The target is ribosomal RNA small subunit methyltransferase D from Actinomycetes, possibly a single domain of it: MGGVTRIISGRAGGITLDVPGSGTRPTSDRVRESLFGSLESADALDGARVLDLYAGSGALGLEAVSRGAASADLVERDAAAADVARRNARKVTAPGAAASASVSVHRAAVAAFLRTARGPYDLVFLDPPYDVTDAALDEVLAALAPLLSPDAVVVVERGRRSPRPDWEAAGLRAERDRSYGDTTMWWGGP

The starting binder is an 89-residue minibinder: SEERRRLYDDRAFKLRGGLRKLLKERERRDGPSPEPSEEEKKEITEAIEQLMKETEEEFGVPFTEEEKEEIRRDNMQFAKNFFNFHFHH

Co-folded model of the target and the binder:
Amino acid sequence: MGGVTRIISGRAGGITLDVPGSGTRPTSDRVRESLFGSLESADALDGARVLDLYAGSGALGLEAVSRGAASADLVERDAAAADVARRNARKVTAPGAAASASVSVHRAAVAAFLRTARGPYDLVFLDPPYDVTDAALDEVLAALAPLLSPDAVVVVERGRRSPRPDWEAAGLRAERDRSYGDTTMWWGGP
Amino acid sequence: SEERRRLYDDRAFKLRGGLRKLLKERERRDGPSPEPSEEEKKEITEAIEQLMKETEEEFGVPFTEEEKEEIRRDNMQFAKNFFNFHFHH
Repeated sequence: MGGVTRIISGRAGGITLDVPGSGTRPTSDRVRESLFGSLESADALDGARVLDLYAGSGALGLEAVSRGAASADLVERDAAAADVARRNARKVTAPGAAASASVSVHRAAVAAFLRTARGPYDLVFLDPPYDVTDAALDEVLAALAPLLSPDAVVVVERGRRSPRPDWEAAGLRAERDRSYGDTTMWWGGP
Repeated sequence: SEERRRLYDDRAFKLRGGLRKLLKERERRDGPSPEPSEEEKKEITEAIEQLMKETEEEFGVPFTEEEKEEIRRDNMQFAKNFFNFHFHH
């Protein structure tokens, strides 16, 4: 049974998002609220150019858009999940909602997207599935680093047992981390 | 300690948000420039001091002198990087 996710706050607050079918565990509303409270207090949302890597339903990137981000690129490899993200993006950017924001959904592997992406990005989410190795994640961070504005915020969600991302190998800095049950959110930037 | 480090990280992150807001407002008002002038460096230094004071008051825990030195250094470098990037883009 897929979960129910909604936009929590902002111009699209209350809009229900479709979620991909089987095997998905949505980030809880409480975790997203905590994450976005921190992003708001850091002035990381207003006007931001957002990149949502491993986007799934697009919940993280679309919440950012609802709260004032100017644009979001949602990257999702799976065709069914990308279709879900497109439907959700249409809901969130509809008239009466966050209609002024620009949202694009890219059906692509993250590594392939990053090879041709131009940036710059101000806010980046990485919520990779369990089968993405620590080494693959570190390679993604290295490819991401040149696309970041110097005031960018990067948030990586991993399982509690996964090691800290190797920010320094990518030329980035670790900033903070927070654990929520069996996951850890790692924060970093240039 | 782990608790002290986490408390520092959280406050430093929020303080950075305050500085980001001020730099964005300055850019909107004055336009981009490749680096801060000496007068602007003084203003940024004063802003960093004020943000530290506000953060200490908000969280109820003072920064140590070592933590304050780190905040000053890191945030001045952040501001310089902000000026340079926004001038070239």

The site on the target has an acidic side, with D43, D46 and D151 in loops near the helical S41 and A42. It also takes in a strand of mixed charge, running through R173, E175, R176, D177 and R178. The binder faces it mainly with helices 1 and 3.

All structures and binding effects here are a prediction model's estimates, not measurements. Each variant is compared with the incumbent, the best design so far.

## R20Q, K21H and F82V

Does the variant with R20Q, K21H and F82V have less predicted affinity than the starting design? Yes, far less. In the incumbent, R20 hydrogen-bonds to the target backbone at A42 and D151, while K21 rests against target D43 and F82 against target D151. The variant cannot be placed reliably, and no single edit can be blamed.

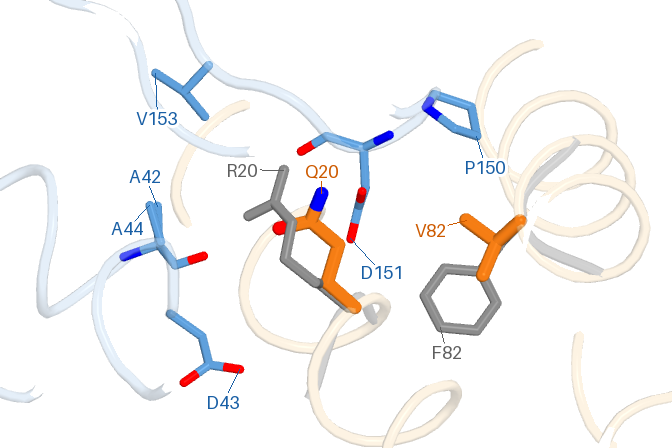
R20Q and F82V overlaid on the earlier pose near target A42, D43 and D151, with old side chains gray, new ones orange and target residues blue. Throughout, dashed lines are the polar contacts of just the one model drawn; the discussion ignores those that don't recur across predictions.

## R6Y and R20E

Assume R6Y and R20E are introduced. Is binding predicted to drop? Yes, steeply, with no dependable pose. Binder R6 has no lasting contact to lose. Glutamate at 20 cannot donate arginine's hydrogen bonds and brings negative charge toward target D43 and D151, a plausible cause.

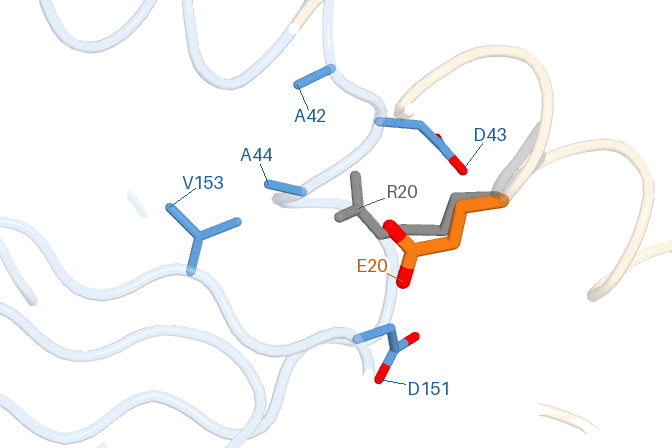
R20E overlaid on the earlier pose near target A42, D43 and D151.

## K21Y and F85L

What happens to binding with K21Y and F85L? Predicted binding decreases sharply, and the placement becomes uncertain. The binder gives up a positive charge beside target D43 and an aromatic ring against target P120, S149 and P150. Either loss could matter.

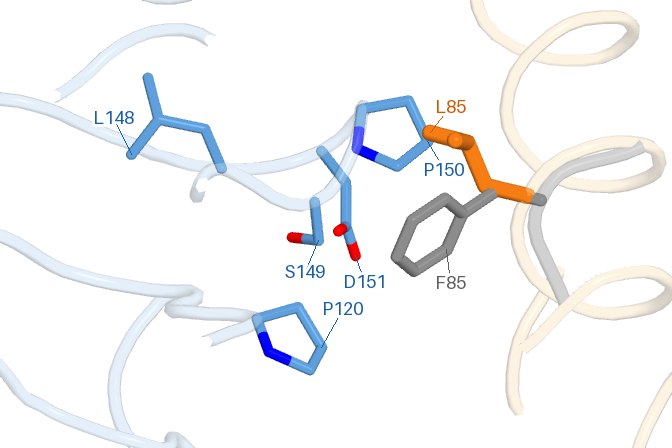
F85L overlaid on the earlier pose near target P120, S149 and P150.

## F13Y, K14Y and F82W

Suppose the binder takes F13Y, K14Y and F82W. What becomes of its binding? It is expected to weaken. Y13 keeps phenylalanine's contacts with target A42, R176 and W187 and adds E175, while W82 still meets target D151. Position 14 loses a glancing contact with target S41, and binder K24 gains a hydrogen bond to the backbone of target D46. These contacts do not explain the decline.

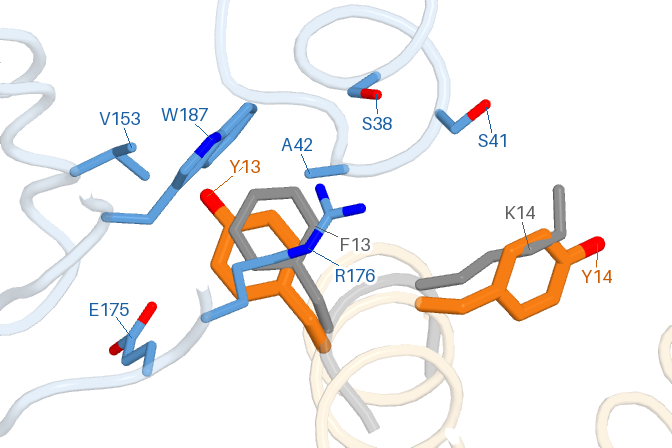
F13Y and K14Y near target S41, A42, R176 and W187.

## R20T, F82Y and H86Q

Is the interaction likely to be reinforced by R20T, F82Y and H86Q? No, it is predicted to be badly undermined, leaving no trustworthy pose. All three binder positions originally meet target D151, H86 only faintly, so disturbing them together may be too much.

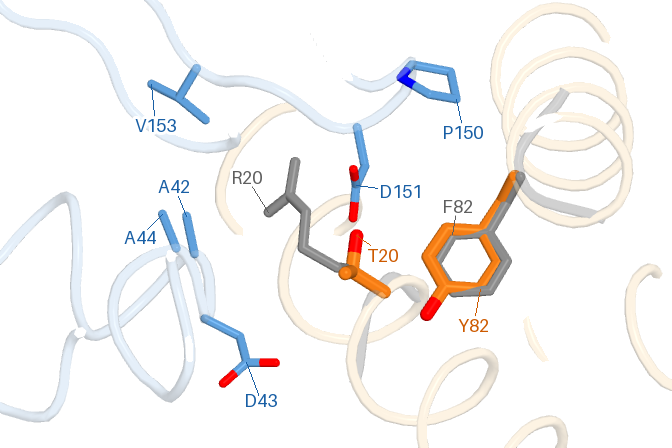
R20T and F82Y overlaid on the earlier pose near target A42, P150 and D151.

## D10L and F78L

Does the D10L, F78L variant retain less affinity than the incumbent? Yes, much less in the model, which cannot settle on a placement. Leucine cannot replace D10's salt bridges to target R176 and R178, and it offers target D151 less surface than F78 does.

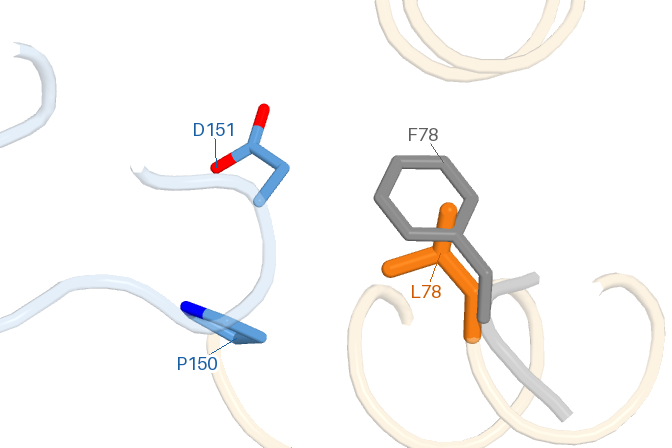
F78L near target P150 and D151.

## D9N, G17Y and F85Y

With D9N, G17Y and F85Y, is binding predicted to drop? Yes, heavily, and the pose is in doubt. Binder D9 lies against target E175 and R176, and F85 against target P150. G17 just grazes target S41, A42 and D43, so a tyrosine there may lack room, though nothing isolates that edit.

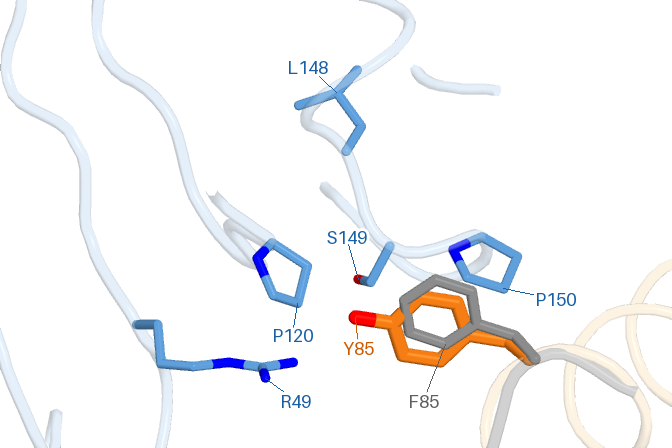
F85Y overlaid on the earlier pose near target P120, S149 and P150.

## D10W, F13Y and K24R

Now bring in D10W, F13Y and K24R: what happens? Predicted binding falls a long way, without a credible pose. Y13 has already proved compatible with the site, and R24 keeps the charge that pairs with target D43. Suspicion falls on tryptophan displacing the acid that serves target R176 and R178.

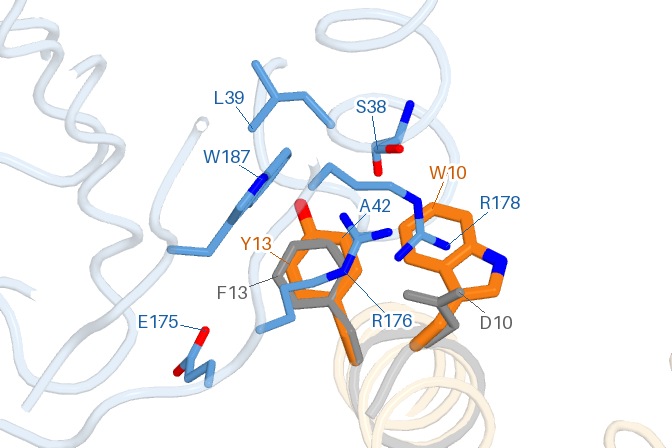
F13Y and D10W overlaid on the earlier pose near target R176, R178 and W187.

## D10E, R20Q and F85H

What would D10E, R20Q and F85H do to binding? It is expected to weaken greatly, and the binder finds no reliable position. E10 keeps the charge facing target R176 and R178 but reaches farther. With the contacts of binder R20 and F85 also altered, we cannot tell whether that length matters.

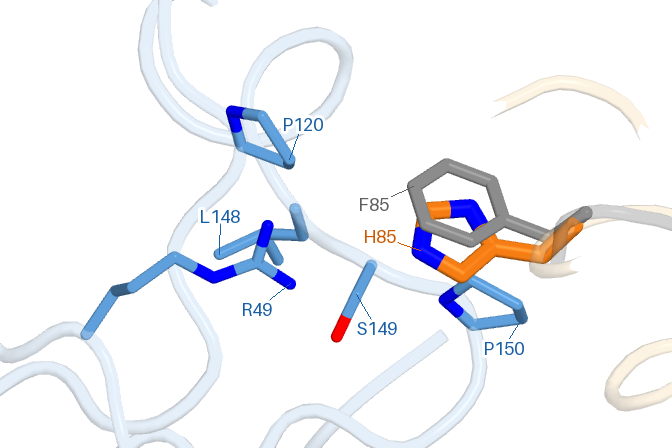
F85H overlaid on the earlier pose near target P120, S149 and P150.

## R6Q, A12R and E27K

Are R6Q, A12R and E27K likely to reinforce the interaction? Yes, the prediction improves, and this variant becomes the incumbent. None of these binder positions previously holds a steady contact. Now Q6 brushes target D177, binder R5 forms a salt bridge with it, and binder R20 settles against target D151.

These gains may outweigh two like-charge pairings: binder R12 with target R173, and binder E2 with target D177. K27 stays clear of the target, and the credit belongs to the edits as a set.

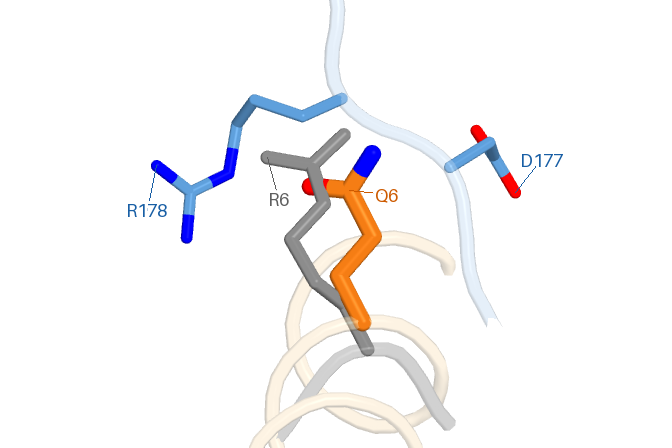
R6Q near target D177 and R178.

## R20V and F82M

Does the R20V, F82M variant retain less affinity than the incumbent? No, predicted affinity is about the same, and the incumbent stays. V20 loses the backbone hydrogen bonds and only skims target D43 and D151, while M82 contacts target P150 as well as D151. Flexible methionine may compensate. Either way, R20 appears dispensable here, which cautions against blaming its loss alone for earlier declines.

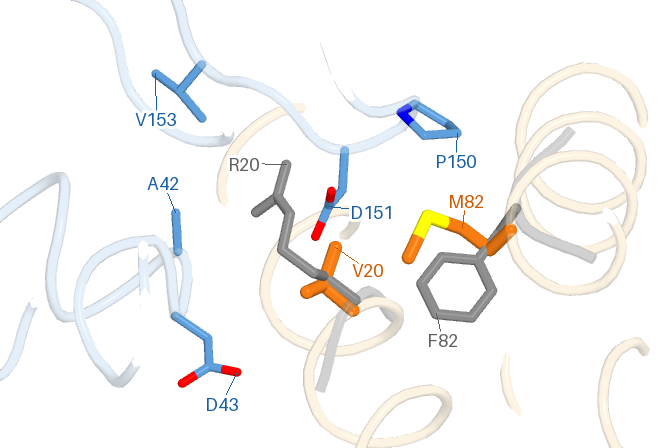
R20V and F82M near target D43, P150 and D151.

## L7N and S33R

Assume L7N and S33R are added. Is binding predicted to drop? No, it is predicted to rise, and both edits are carried forward. Neither position steadily touches the target, before or after. Binder Q6 gains a hydrogen bond to target D177, so the effect may be indirect.

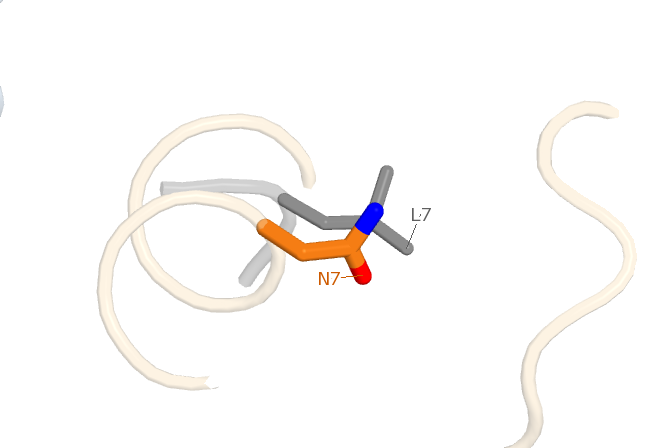
L7N, with no target residue close enough to be drawn.

## D9L, R12Y and Q77R

What happens with D9L, R12Y and Q77R? Predicted binding increases, giving a new incumbent. L9 lies against target R176 without aspartate's like charge near target D177. Y12 makes no lasting contact and removes a positive charge near target R173, although R77 brings another as it leans on that residue.

Binder Q6 trades its earlier bond for hydrogen bonds to target R176 and the D177 backbone, and meets R178. Binder F13 loses contact with target S38 and A42. Relieved repulsion and a closer fit along the strand plausibly explain the net gain.

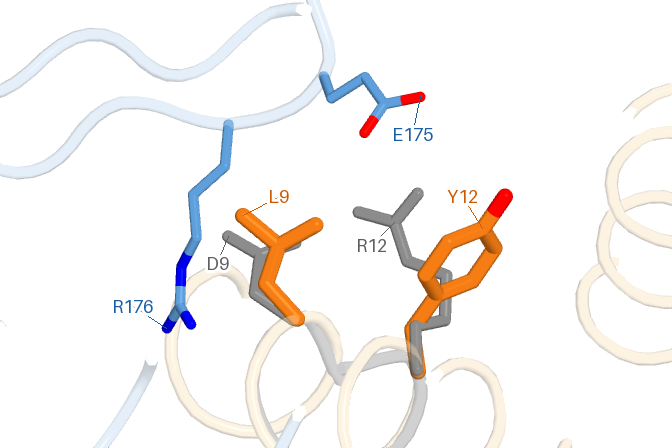
D9L and R12Y near target E175 and R176, with the old binder overlaid on the new pose.

## R16A and F82W

Suppose R16A and F82W go in. How does binding respond? It is expected to weaken severely, with no convincing pose. Alanine removes binder R16's salt bridge to target E175. That is the likelier culprit, since W82 sat against target D151 in an earlier variant, although that one also scored below its incumbent.

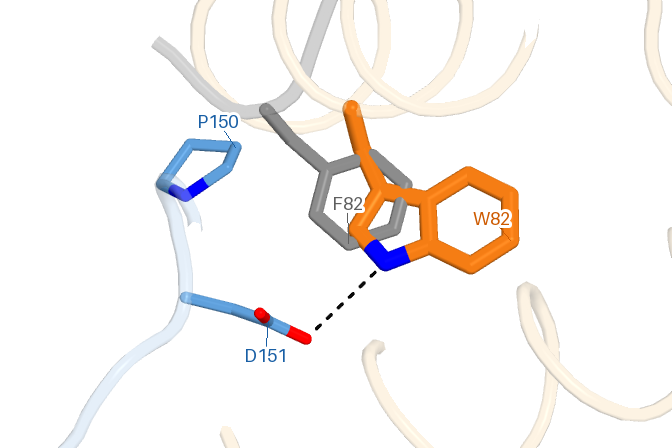
F82W near target P150 and D151.

## R5Q, L9N and K24R

Is the interaction likely to be reinforced by R5Q, L9N and K24R? No, it is predicted to suffer greatly. Q5 loses arginine's salt bridge and backbone hydrogen bond to target D177. N9 leaves target R176 and barely reaches E175, and binder Q6 loses its hold on target R176 and R178.

R24 keeps the backbone bond to target D43 but moves its salt bridge to target D151, where binder R20 loses its own. Although binder F13 gains contact with target W187, the grip on the strand appears to loosen.

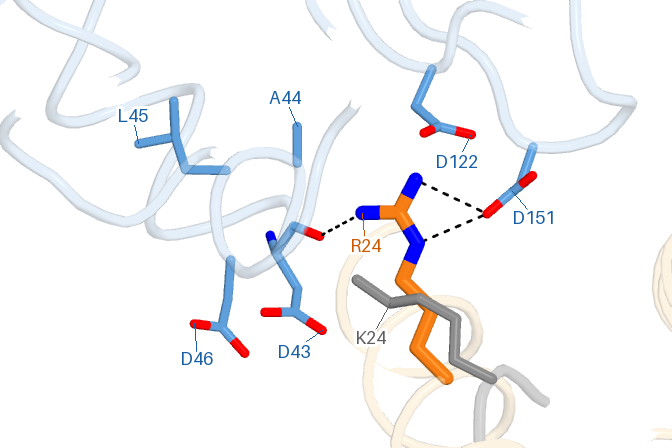
K24R near target D43, D46 and D151.

## D10R, F13L and N84R

Does the D10R, F13L, N84R variant have less predicted affinity? Yes, far less, and its placement is unresolved. R10 turns attraction to target R176 and R178 into likely repulsion. L13 removes the ring lying on target E175 and R176, while binder N84 has no steady contact to lose.

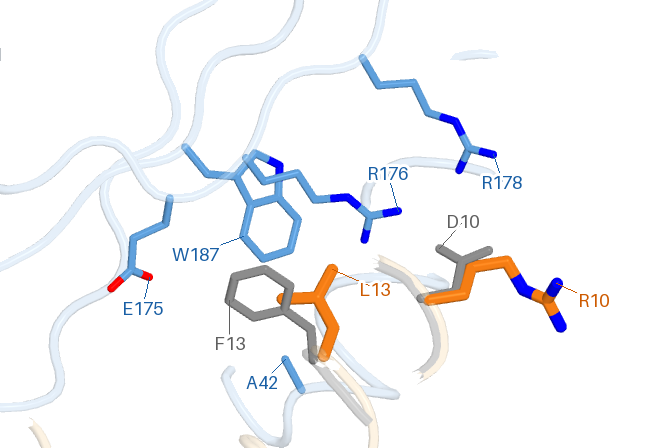
F13L and D10R overlaid on the earlier pose near target E175, R176 and R178.

## D10T, F13Y and F82I

Given D10T, F13Y and F82I, is binding predicted to drop? Yes, substantially, with no secure pose. Threonine is polar but cannot form salt bridges with target R176 and R178. Since binder positions 13 and 82 have both accepted edits without losing the pose, the missing acid is the leading suspect.

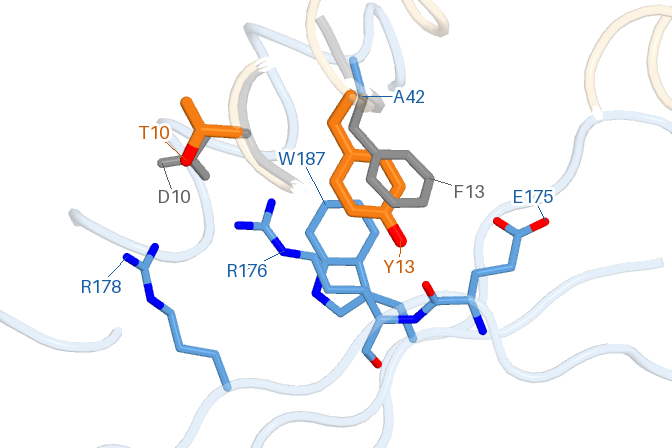
F13Y and D10T overlaid on the earlier pose near target E175, R176 and R178.

## F13K and K14L

What happens with F13K and K14L? Predicted binding decreases sharply, and the binder adopts a different pose. K13 leaves target E175 and R176 for D151, near the like charge of R173, while L14 loses a faint contact with target S41. The aromatic ring at 13 probably helps seat helix 1.

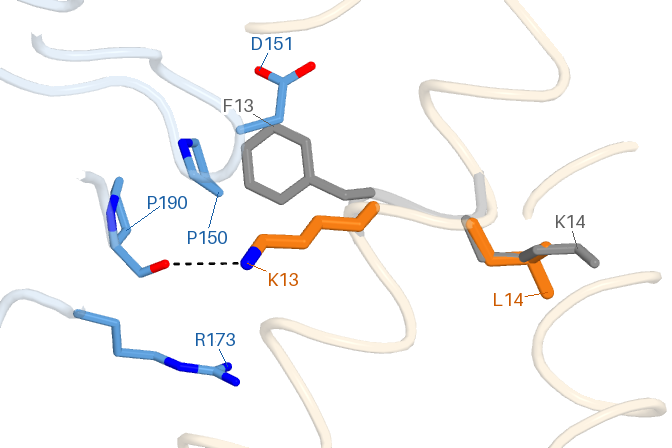
F13K and K14L near target D151 and R173, with the old binder overlaid on the new pose.

## What this target wants

The best design carries R6Q, L7N, D9L, A12Y, E27K, S33R and Q77R. Its predicted binding is far better than the start's, and its interface is modelled with confidence: SEERRQNYLDRYFKLRGGLRKLLKERKRRDGPRPEPSEEEKKEITEAIEQLMKETEEEFGVPFTEEEKEEIRRDNMRFAKNFFNFHFHH

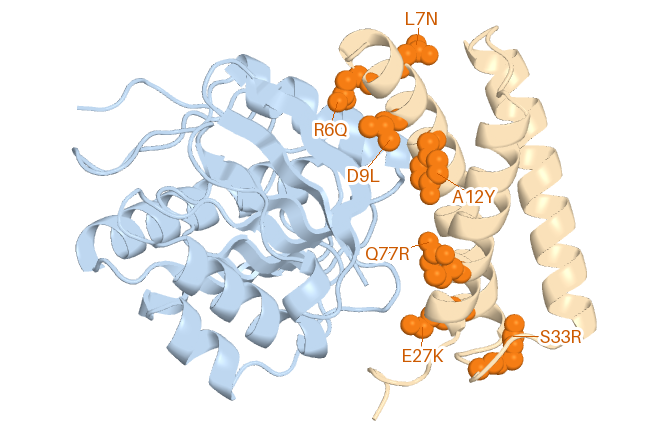
The final complex, with the target pale blue, the binder pale orange and side chains that differ from the start as orange spheres.

Along the target's strand, the predictions favor arginines at binder positions 5 and 16 for target D177 and E175, hydrogen-bonding glutamine at 6, leucine at 9 and phenylalanine at 13. They also favor aspartate at 10 for target R176 and R178. Every variant replacing it loses a reliable pose, though always alongside other edits.

On the acidic side, they favor binder K21 and K24 at target D43, with F78 and F82 against target D151. Binder R20 bonds to the target backbone there, although valine does about as well when paired with M82.

The predictions argue against an acid at binder position 20, a positive charge at 10 or 13, bulk at 17 and replacing F85, each inferred from combined edits. The gains they support come from editing around the existing salt bridges while keeping them in place.